The starting design is a 70-residue minibinder against a LytTR family transcriptional regulator from Coriobacteriales.

Target sequence, possibly a single domain: MRVEIVEDPAFTETVVRIGCARLDQQVADLVARLRILDRTVVGVEDGTTYVAPASEVRFVESVDRRCFAYTADRVLESRLTLAEFEDRLGDVGFVRASRSCIVNLSHVAALSPDINGRLRAVLDTAEELQVSRSFVRPLKRALGME

Starting binder sequence: SPNLMFEFFGGDLEGRIEALRRFLNQLQEELARAEREGADPDYIEWLRDLVELVEAMIGWFERALAAEAQ

This is the structural model for those sequences.
């Protein structure tokens, strides 16, 4: 793979162009990685606005119709709804786990199914999230099996 | 049915993929047994949903691993 860098003050933002003979899985995986790096979450903690890479967000929780994005160090209140988080970040592994929660699959460290048809996701922060059985099929779709 | 409930603790991406593959094999064996023995249809569907979820997670982590190697 050849990488070319063009420096020109006329660019108002960084642009990535991919030239390929055909769109194969290797090119698709590269695009997916670039989208993760470009994706951010904006939120407020203690009156300060932060911009965090989506890769740093472990999960999003809705409490009393307010959405909170959780990183290792911060709890960022967002103006987005869970549905808007799902629409914007679903392709980079943000998936609905319940009515009130979206999990980032890149931070999931373990799965613990139980006999009652429930599923717990254990995160790399040791936090545990319940995954509702009705969200298992949407979760499969978000992961690209369909 | 209670004997299938266990926890994977994954490490790096390669370790997570290997643990999920071992879990997948166990789920597939239990699904085949449940179908052969005519178990509760709701239990069979739950096992099938779990098999498909674990397959999807393996695929997702494999793509993430390939992207880190780039």
């Amino acid at each position: 793979m050849r990488v070319e860098i063009v420096e020109d003050p006329a660019f108002t933002e960084t642009v990535v162009r991919i030239g390929c003979a055909r769109l194969d899985q290797q090119v698709a995986d590269l695009v997916a990685r670039l989208r993760i790096l470009d994706r951010t979450v904006v939120g407020v903690e203690d009156g300060t606005t932060y911009v965090a890479p989506a890769s740093e967000v472990r999960f999003v929780e809705s409490v009393d119709r307010r959405c909170f994005a959780y990183t290792a160090d911060r709890v960022l209140e967002s103006r987005l709804t869970l549905a808007e988080f799902e629409d914007r970040l679903g392709d980079v592994g943000f998936v609905r786990a319940s009515r009130s929660c979206i999990v980032n699959l890149s931070h999931v460290a373990a799965l613990s199914p139980d006999i009652n048809g429930r599923l717990r996701a254990v995160l790399d922060t040791a936090e545990e999230l319940q995954v509702s059985r009705s969200f298992v099929r949407p979760l499969k779709r978000a992961l690209g099996m369909e | 049915s209670p004997n299938l409930m266990f926890e994977f603790f994954g490490g790096d991406l390669e370790g997570r993929i290997e643990a999920l593959r071992r879990f997948l094999n166990q789920l597939q064996e239990e699904l085949a047994r449940a179908e052969r023995e005519g178990a509760d249809p709701d239990y069979i569907e739950w096992l099938r949903d779990l098999v498909e979820l674990v397959e999807a997670m393996i695929g997702w982590f494999e793509r993430a691993l390939a992207a880190e190697a780039q």

The binder's second helix supplies most of the interface. Its Trp46, Leu50, Leu53, Ala56, Met57 and Trp60 cover a largely nonpolar surface, while Asp42, Glu45, Asp49 and Glu52 form salt bridges with target Arg133, Arg137 and Lys140. The first helix contributes Arg16 and Phe23. All structures and binding effects, however plausible, are computed rather than measured.

## Variant 1: M57Y

Binder Met57 rests against target Leu111. For binding, M57Y presumably makes the design inferior to the starting one. No reliable pose emerges, possibly because a rigid ring fits poorly where flexible methionine sat.

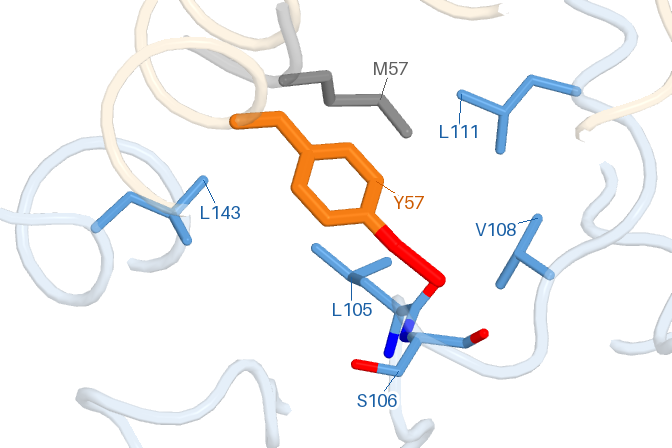
M57Y near target Leu105, Leu111 and Leu143, with the old side chain gray, the new one orange and target residues blue. Each close-up shows one of several predicted models, with close polar atoms joined by dashes; some don't hold up in repeat predictions, and the text doesn't count them.

## Variant 2: F9Y

Binder Phe9 lies in a loop without a persistent target contact. With F9Y, the design is predicted to bind about as well. Tyrosine also stays unengaged, so its hydroxyl probably adds little, and Phe9 is retained.

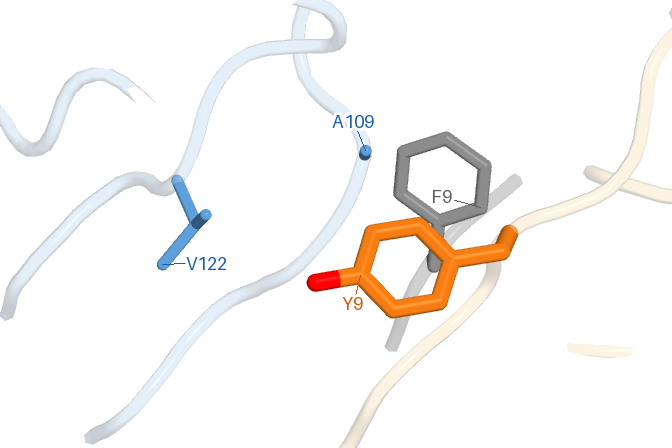
F9Y near target Ala109 and Val122, with the old binder overlaid on the new pose.

## Variant 3: E52R

Binder Glu52 forms a salt bridge with target Lys140. The computed outcome of E52R is a loss of binding. The variant cannot be placed with confidence, and repulsion between arginine and that lysine is a likely cause.

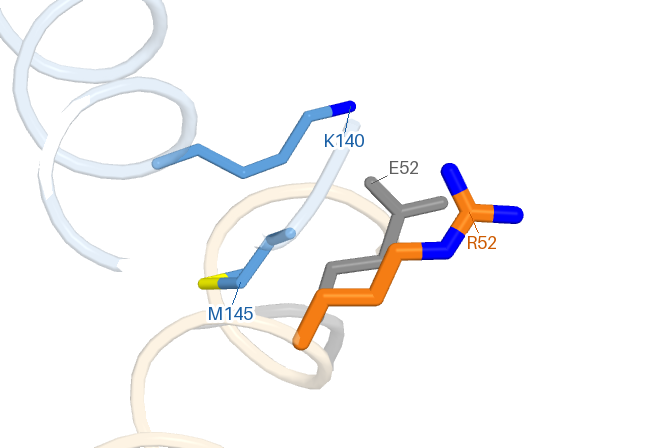
E52R beside target Lys140 and Met145.

## Variant 4: R16T

Binder Arg16 hydrogen-bonds to the backbone of target Val108. In the model, R16T seems unfavorable to binding. The resulting pose is uncertain, but threonine is probably too short to reach that backbone.

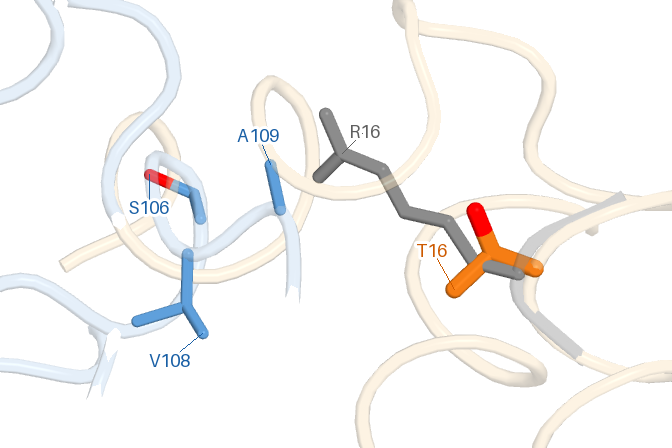
R16T overlaid on the earlier design's pose, near target Ser106, Val108 and Ala109.

## Variant 5: M57Q

M57Q puts an amide in place of the binder methionine that touches target Leu111. Predicted binding drops, and no dependable pose is found. Glutamine is similar in length, which suggests that the site needs nonpolar character.

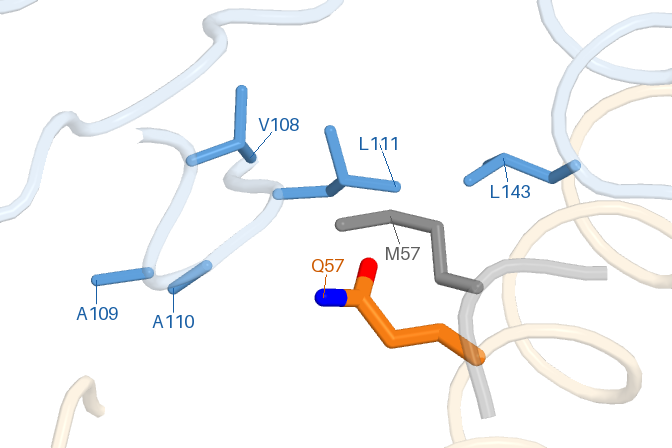
M57Q near target Val108, Leu111 and Leu143.

## Variant 6: L53D

Binder Leu53 nestles against target Val136, Leu139 and Lys140. When L53D is introduced, the modelled complex is weaker, with no clear arrangement. Aspartate probably sacrifices hydrophobic packing and buries a charge, a cost the nearby lysine does not offset.

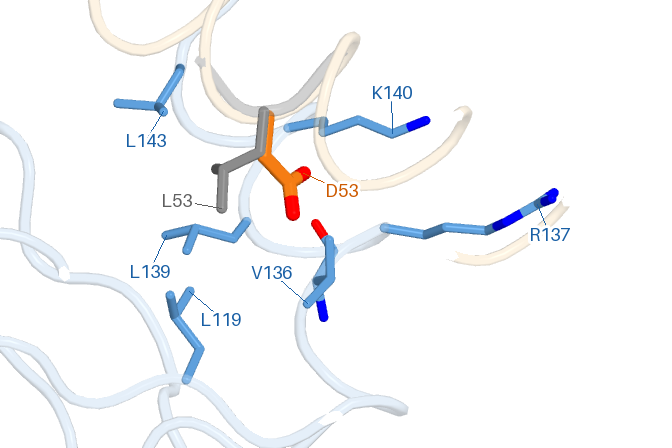
L53D overlaid on the earlier design's pose, near target Val136, Leu139 and Lys140.

## Variant 7: F8Y

Phe8, on the binder's strand, only grazes target Ala109 and Ala110. F8Y is predicted to make the binder far superior to the starting design and is carried forward.

Tyr8 forms a backbone-to-backbone hydrogen bond with target Ala109, and binder Phe6 and Phe9 now pack against that alanine, although Trp60 loses target Leu105. The gain may come from a better-seated strand. The new bond does not involve the added hydroxyl, whose role remains unexplained.

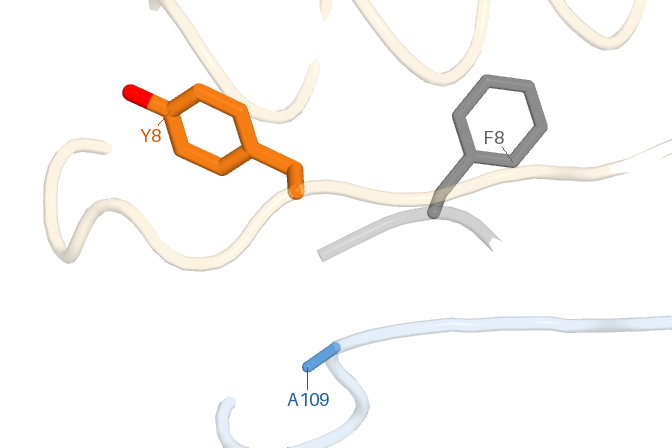
F8Y beside target Ala109, with the old binder overlaid on the new pose.

## Variant 8: M57I

In the best design so far, Met57 contacts target Leu111 and Leu143. M57I is expected to make it bind worse. Isoleucine scarcely reaches either leucine, and binder Glu7 loses target Ala110, though Trp60 regains target Leu105. Together with tyrosine and glutamine, this points to a need for a long, flexible, nonpolar side chain.

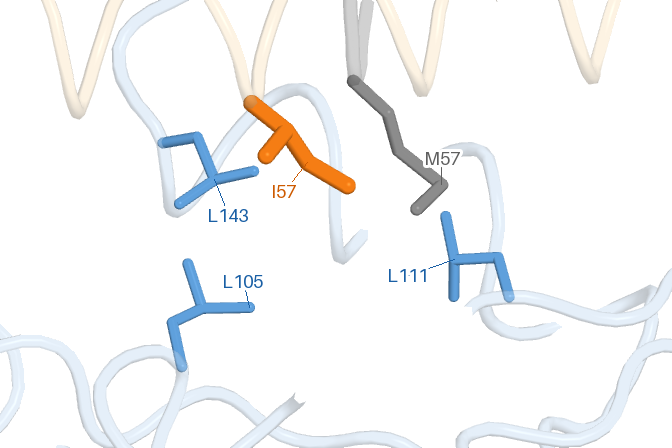
M57I among target Leu105, Leu111 and Leu143.

## Variant 9: A56Y

Binder Ala56 sits against target Leu143. The predicted result of A56Y is a large loss of binding. No trustworthy pose remains, plausibly because the helix lies too close to the target to admit a ring.

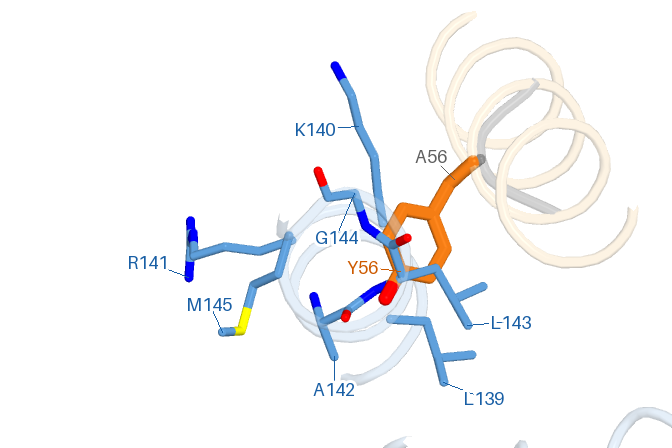
A56Y overlaid on the earlier design's pose, near target Lys140, Leu143 and Met145.

## Variant 10: E7K

Glu7, on the binder's strand, leans on target Ala110. E7K seems inconsequential for modelled binding and is not kept. Lysine only brushes target Ala109 and Ala110. With no salt bridge to lose, charge probably matters little here.

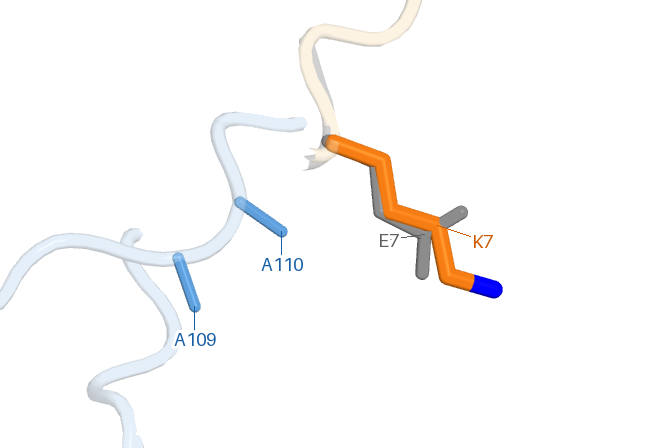
E7K beside target Ala109 and Ala110.

## Variant 11: Y43V

Tyr43, in the binder's second helix, contacts target Ile115. Given Y43V, computed binding drops. Valine still touches Ile115, while elsewhere binder Arg16 loses its hydrogen bond to target Val108 and Trp60 regains target Leu105. The smaller side chain may let the binder shift unfavorably.

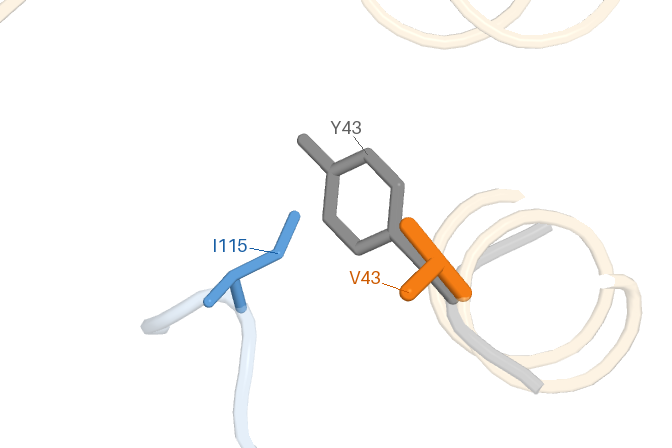
Y43V beside target Ile115.

## Variant 12: W60F

Binder Trp60 lies against target Val92, Gly93 and Leu143. With W60F, the predicted complex is tighter, and the change is carried forward alongside F8Y. Phenylalanine keeps those partners, and binder Met57 gains target Leu105. The smaller ring may let this end of the helix settle more snugly.

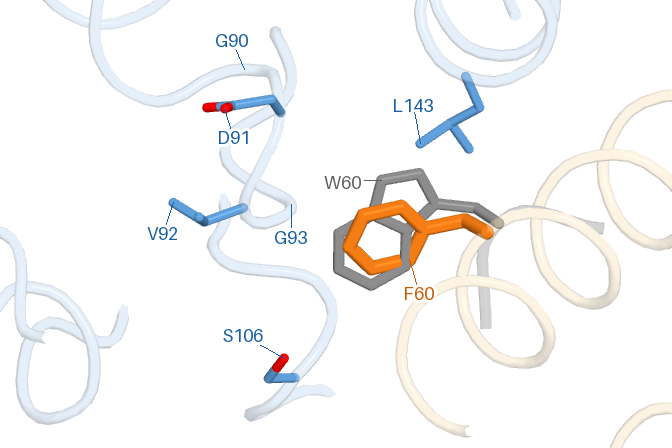
W60F near target Val92, Gly93 and Leu143.

## Variant 13: R16F

Binder Arg16 now hydrogen-bonds to the backbone of target Ser106 and Val108. In predicted binding, R16F is inferior to the best design so far. The ring merely skims target Leu105 and Val108, and binder Phe6 loses target Val108, though Phe60 gains target Asp91. As with threonine, the likely deficit is a far-reaching hydrogen-bond donor.

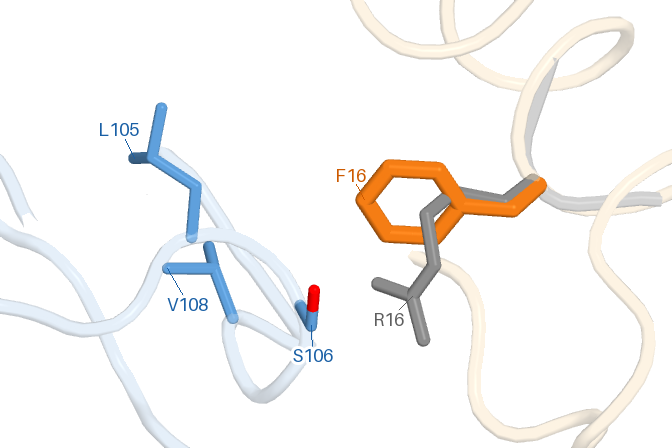
R16F near target Leu105, Ser106 and Val108.

## Variant 14: E52D

E52D shortens the binder side chain paired with target Lys140. The variant is computed to bind no differently, and Glu52 stays. Aspartate preserves both the packing and the salt bridge. Set beside E52R, this suggests that charge matters more than length.

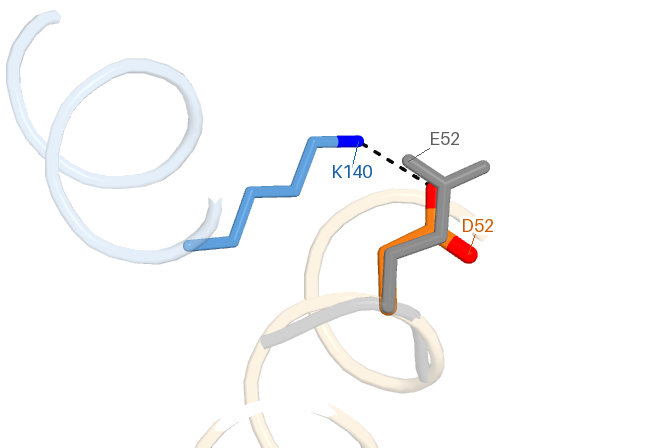
E52D beside target Lys140.

## Variant 15: F6M

Phe6, on the binder's strand, packs along target Val108, Ala109, Ala110 and Leu111 and shares a backbone hydrogen bond with Leu111. The modelled outcome of F6M is a large loss of binding. Methionine retains the bond but loses Val108 and Ala109, so the ring's broad surface appears important.

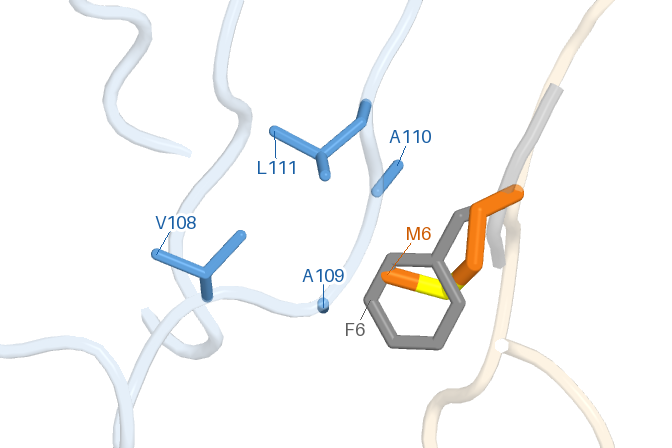
F6M along target Val108, Ala109, Ala110 and Leu111.

## Variant 16: D42W

Binder Asp42 engages target Arg133 through a salt bridge and a hydrogen bond from its own backbone. D42W appears neutral for predicted binding and is not adopted. Tryptophan keeps the hydrogen bond and spreads over target Ile115, Asn116, Gly117 and Arg133, while binder Ala56 loses target Lys140. Either the new packing offsets the lost salt bridge or neither contributes much.

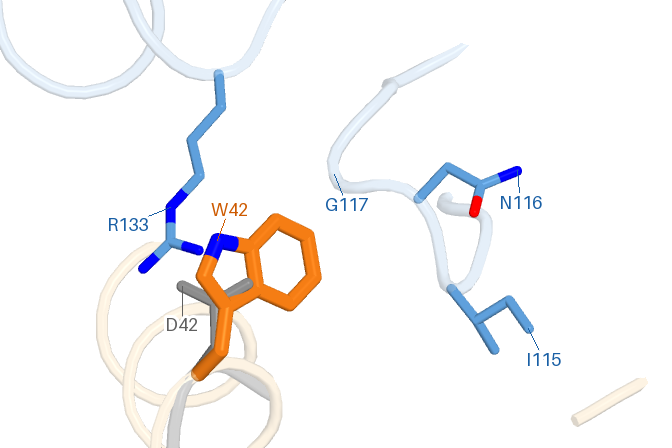
D42W near target Ile115, Asn116, Gly117 and Arg133.

## Variant 17: L4N

Leu4, in the loop before the binder's strand, touches target Pro113. Given L4N, expected binding drops sharply. Asparagine makes no lasting contact, and binder Phe6 loses its packing against target Val108 and Ala109 and its backbone bond to Leu111. New contacts from binder Met5, Tyr8 and Phe9 do not compensate, suggesting that leucine anchors the strand.

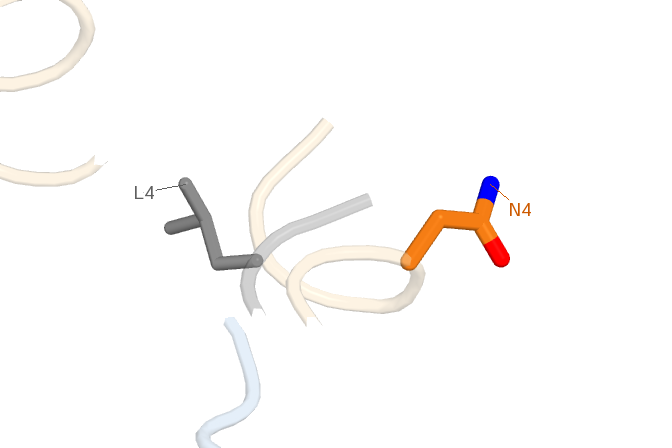
L4N with the old binder overlaid on the new pose and no target residue close enough to draw.

## Variant 18: D42L

D42L removes the binder charge that pairs with target Arg133. The modelled complex is about as tight as before, and Asp42 is retained. Leucine hardly contacts Arg133. Binder Ala56 and Met57 lose target Lys140 and Leu105, respectively, while Arg63 gains target Glu146. Since leucine is tolerated without tryptophan's extra packing, this salt bridge is probably dispensable.

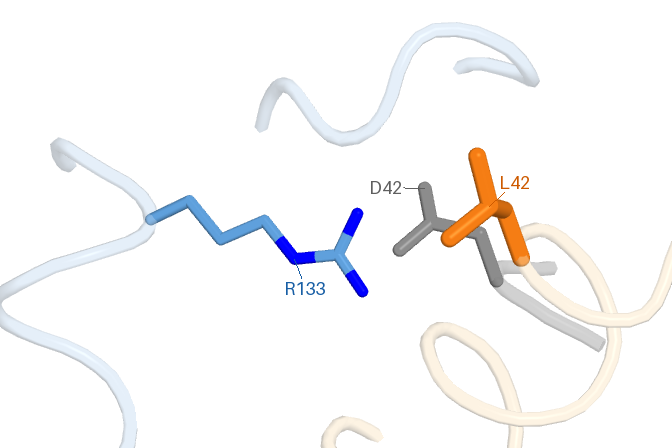
D42L beside target Arg133.

## The final design and what the target favors

The best design overall carries F8Y and W60F. It is predicted to bind far better than the starting design, with a confidently modelled interface.

Final binder sequence: SPNLMFEYFGGDLEGRIEALRRFLNQLQEELARAEREGADPDYIEWLRDLVELVEAMIGFFERALAAEAQ

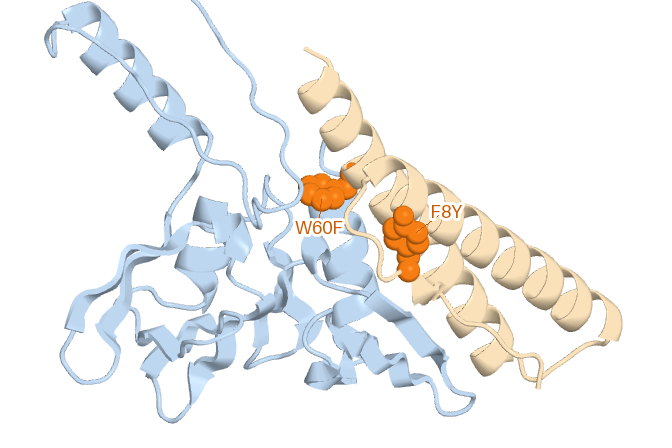
The final complex, with the target pale blue, the binder pale orange and the changed side chains, Tyr8 and Phe60, as orange spheres.

The predictions favor a binder strand paired with the backbone of target Ala109 and Leu111, with tyrosine at binder position 8, a broad aromatic ring at 6 and a hydrophobic anchor at 4 against target Pro113. Along the second helix, they favor a large side chain such as tyrosine at 43, nonpolar leucine at 53, a small residue at 56, flexible methionine at 57 and phenylalanine over tryptophan at 60. Binder Trp46 also makes extensive contacts, though its importance is untested.

The preferred polar features are arginine at binder position 16, reaching the target backbone, and either acidic residue at 52, facing target Lys140. Binder positions 7, 9 and 42 tolerate the changes tried. The predictions argue against polar replacements at 4, 53 or 57, methionine at 6, bulk at 56, a ring or branching at 57, positive charge at 52, and loss of the long hydrogen-bond donor at 16.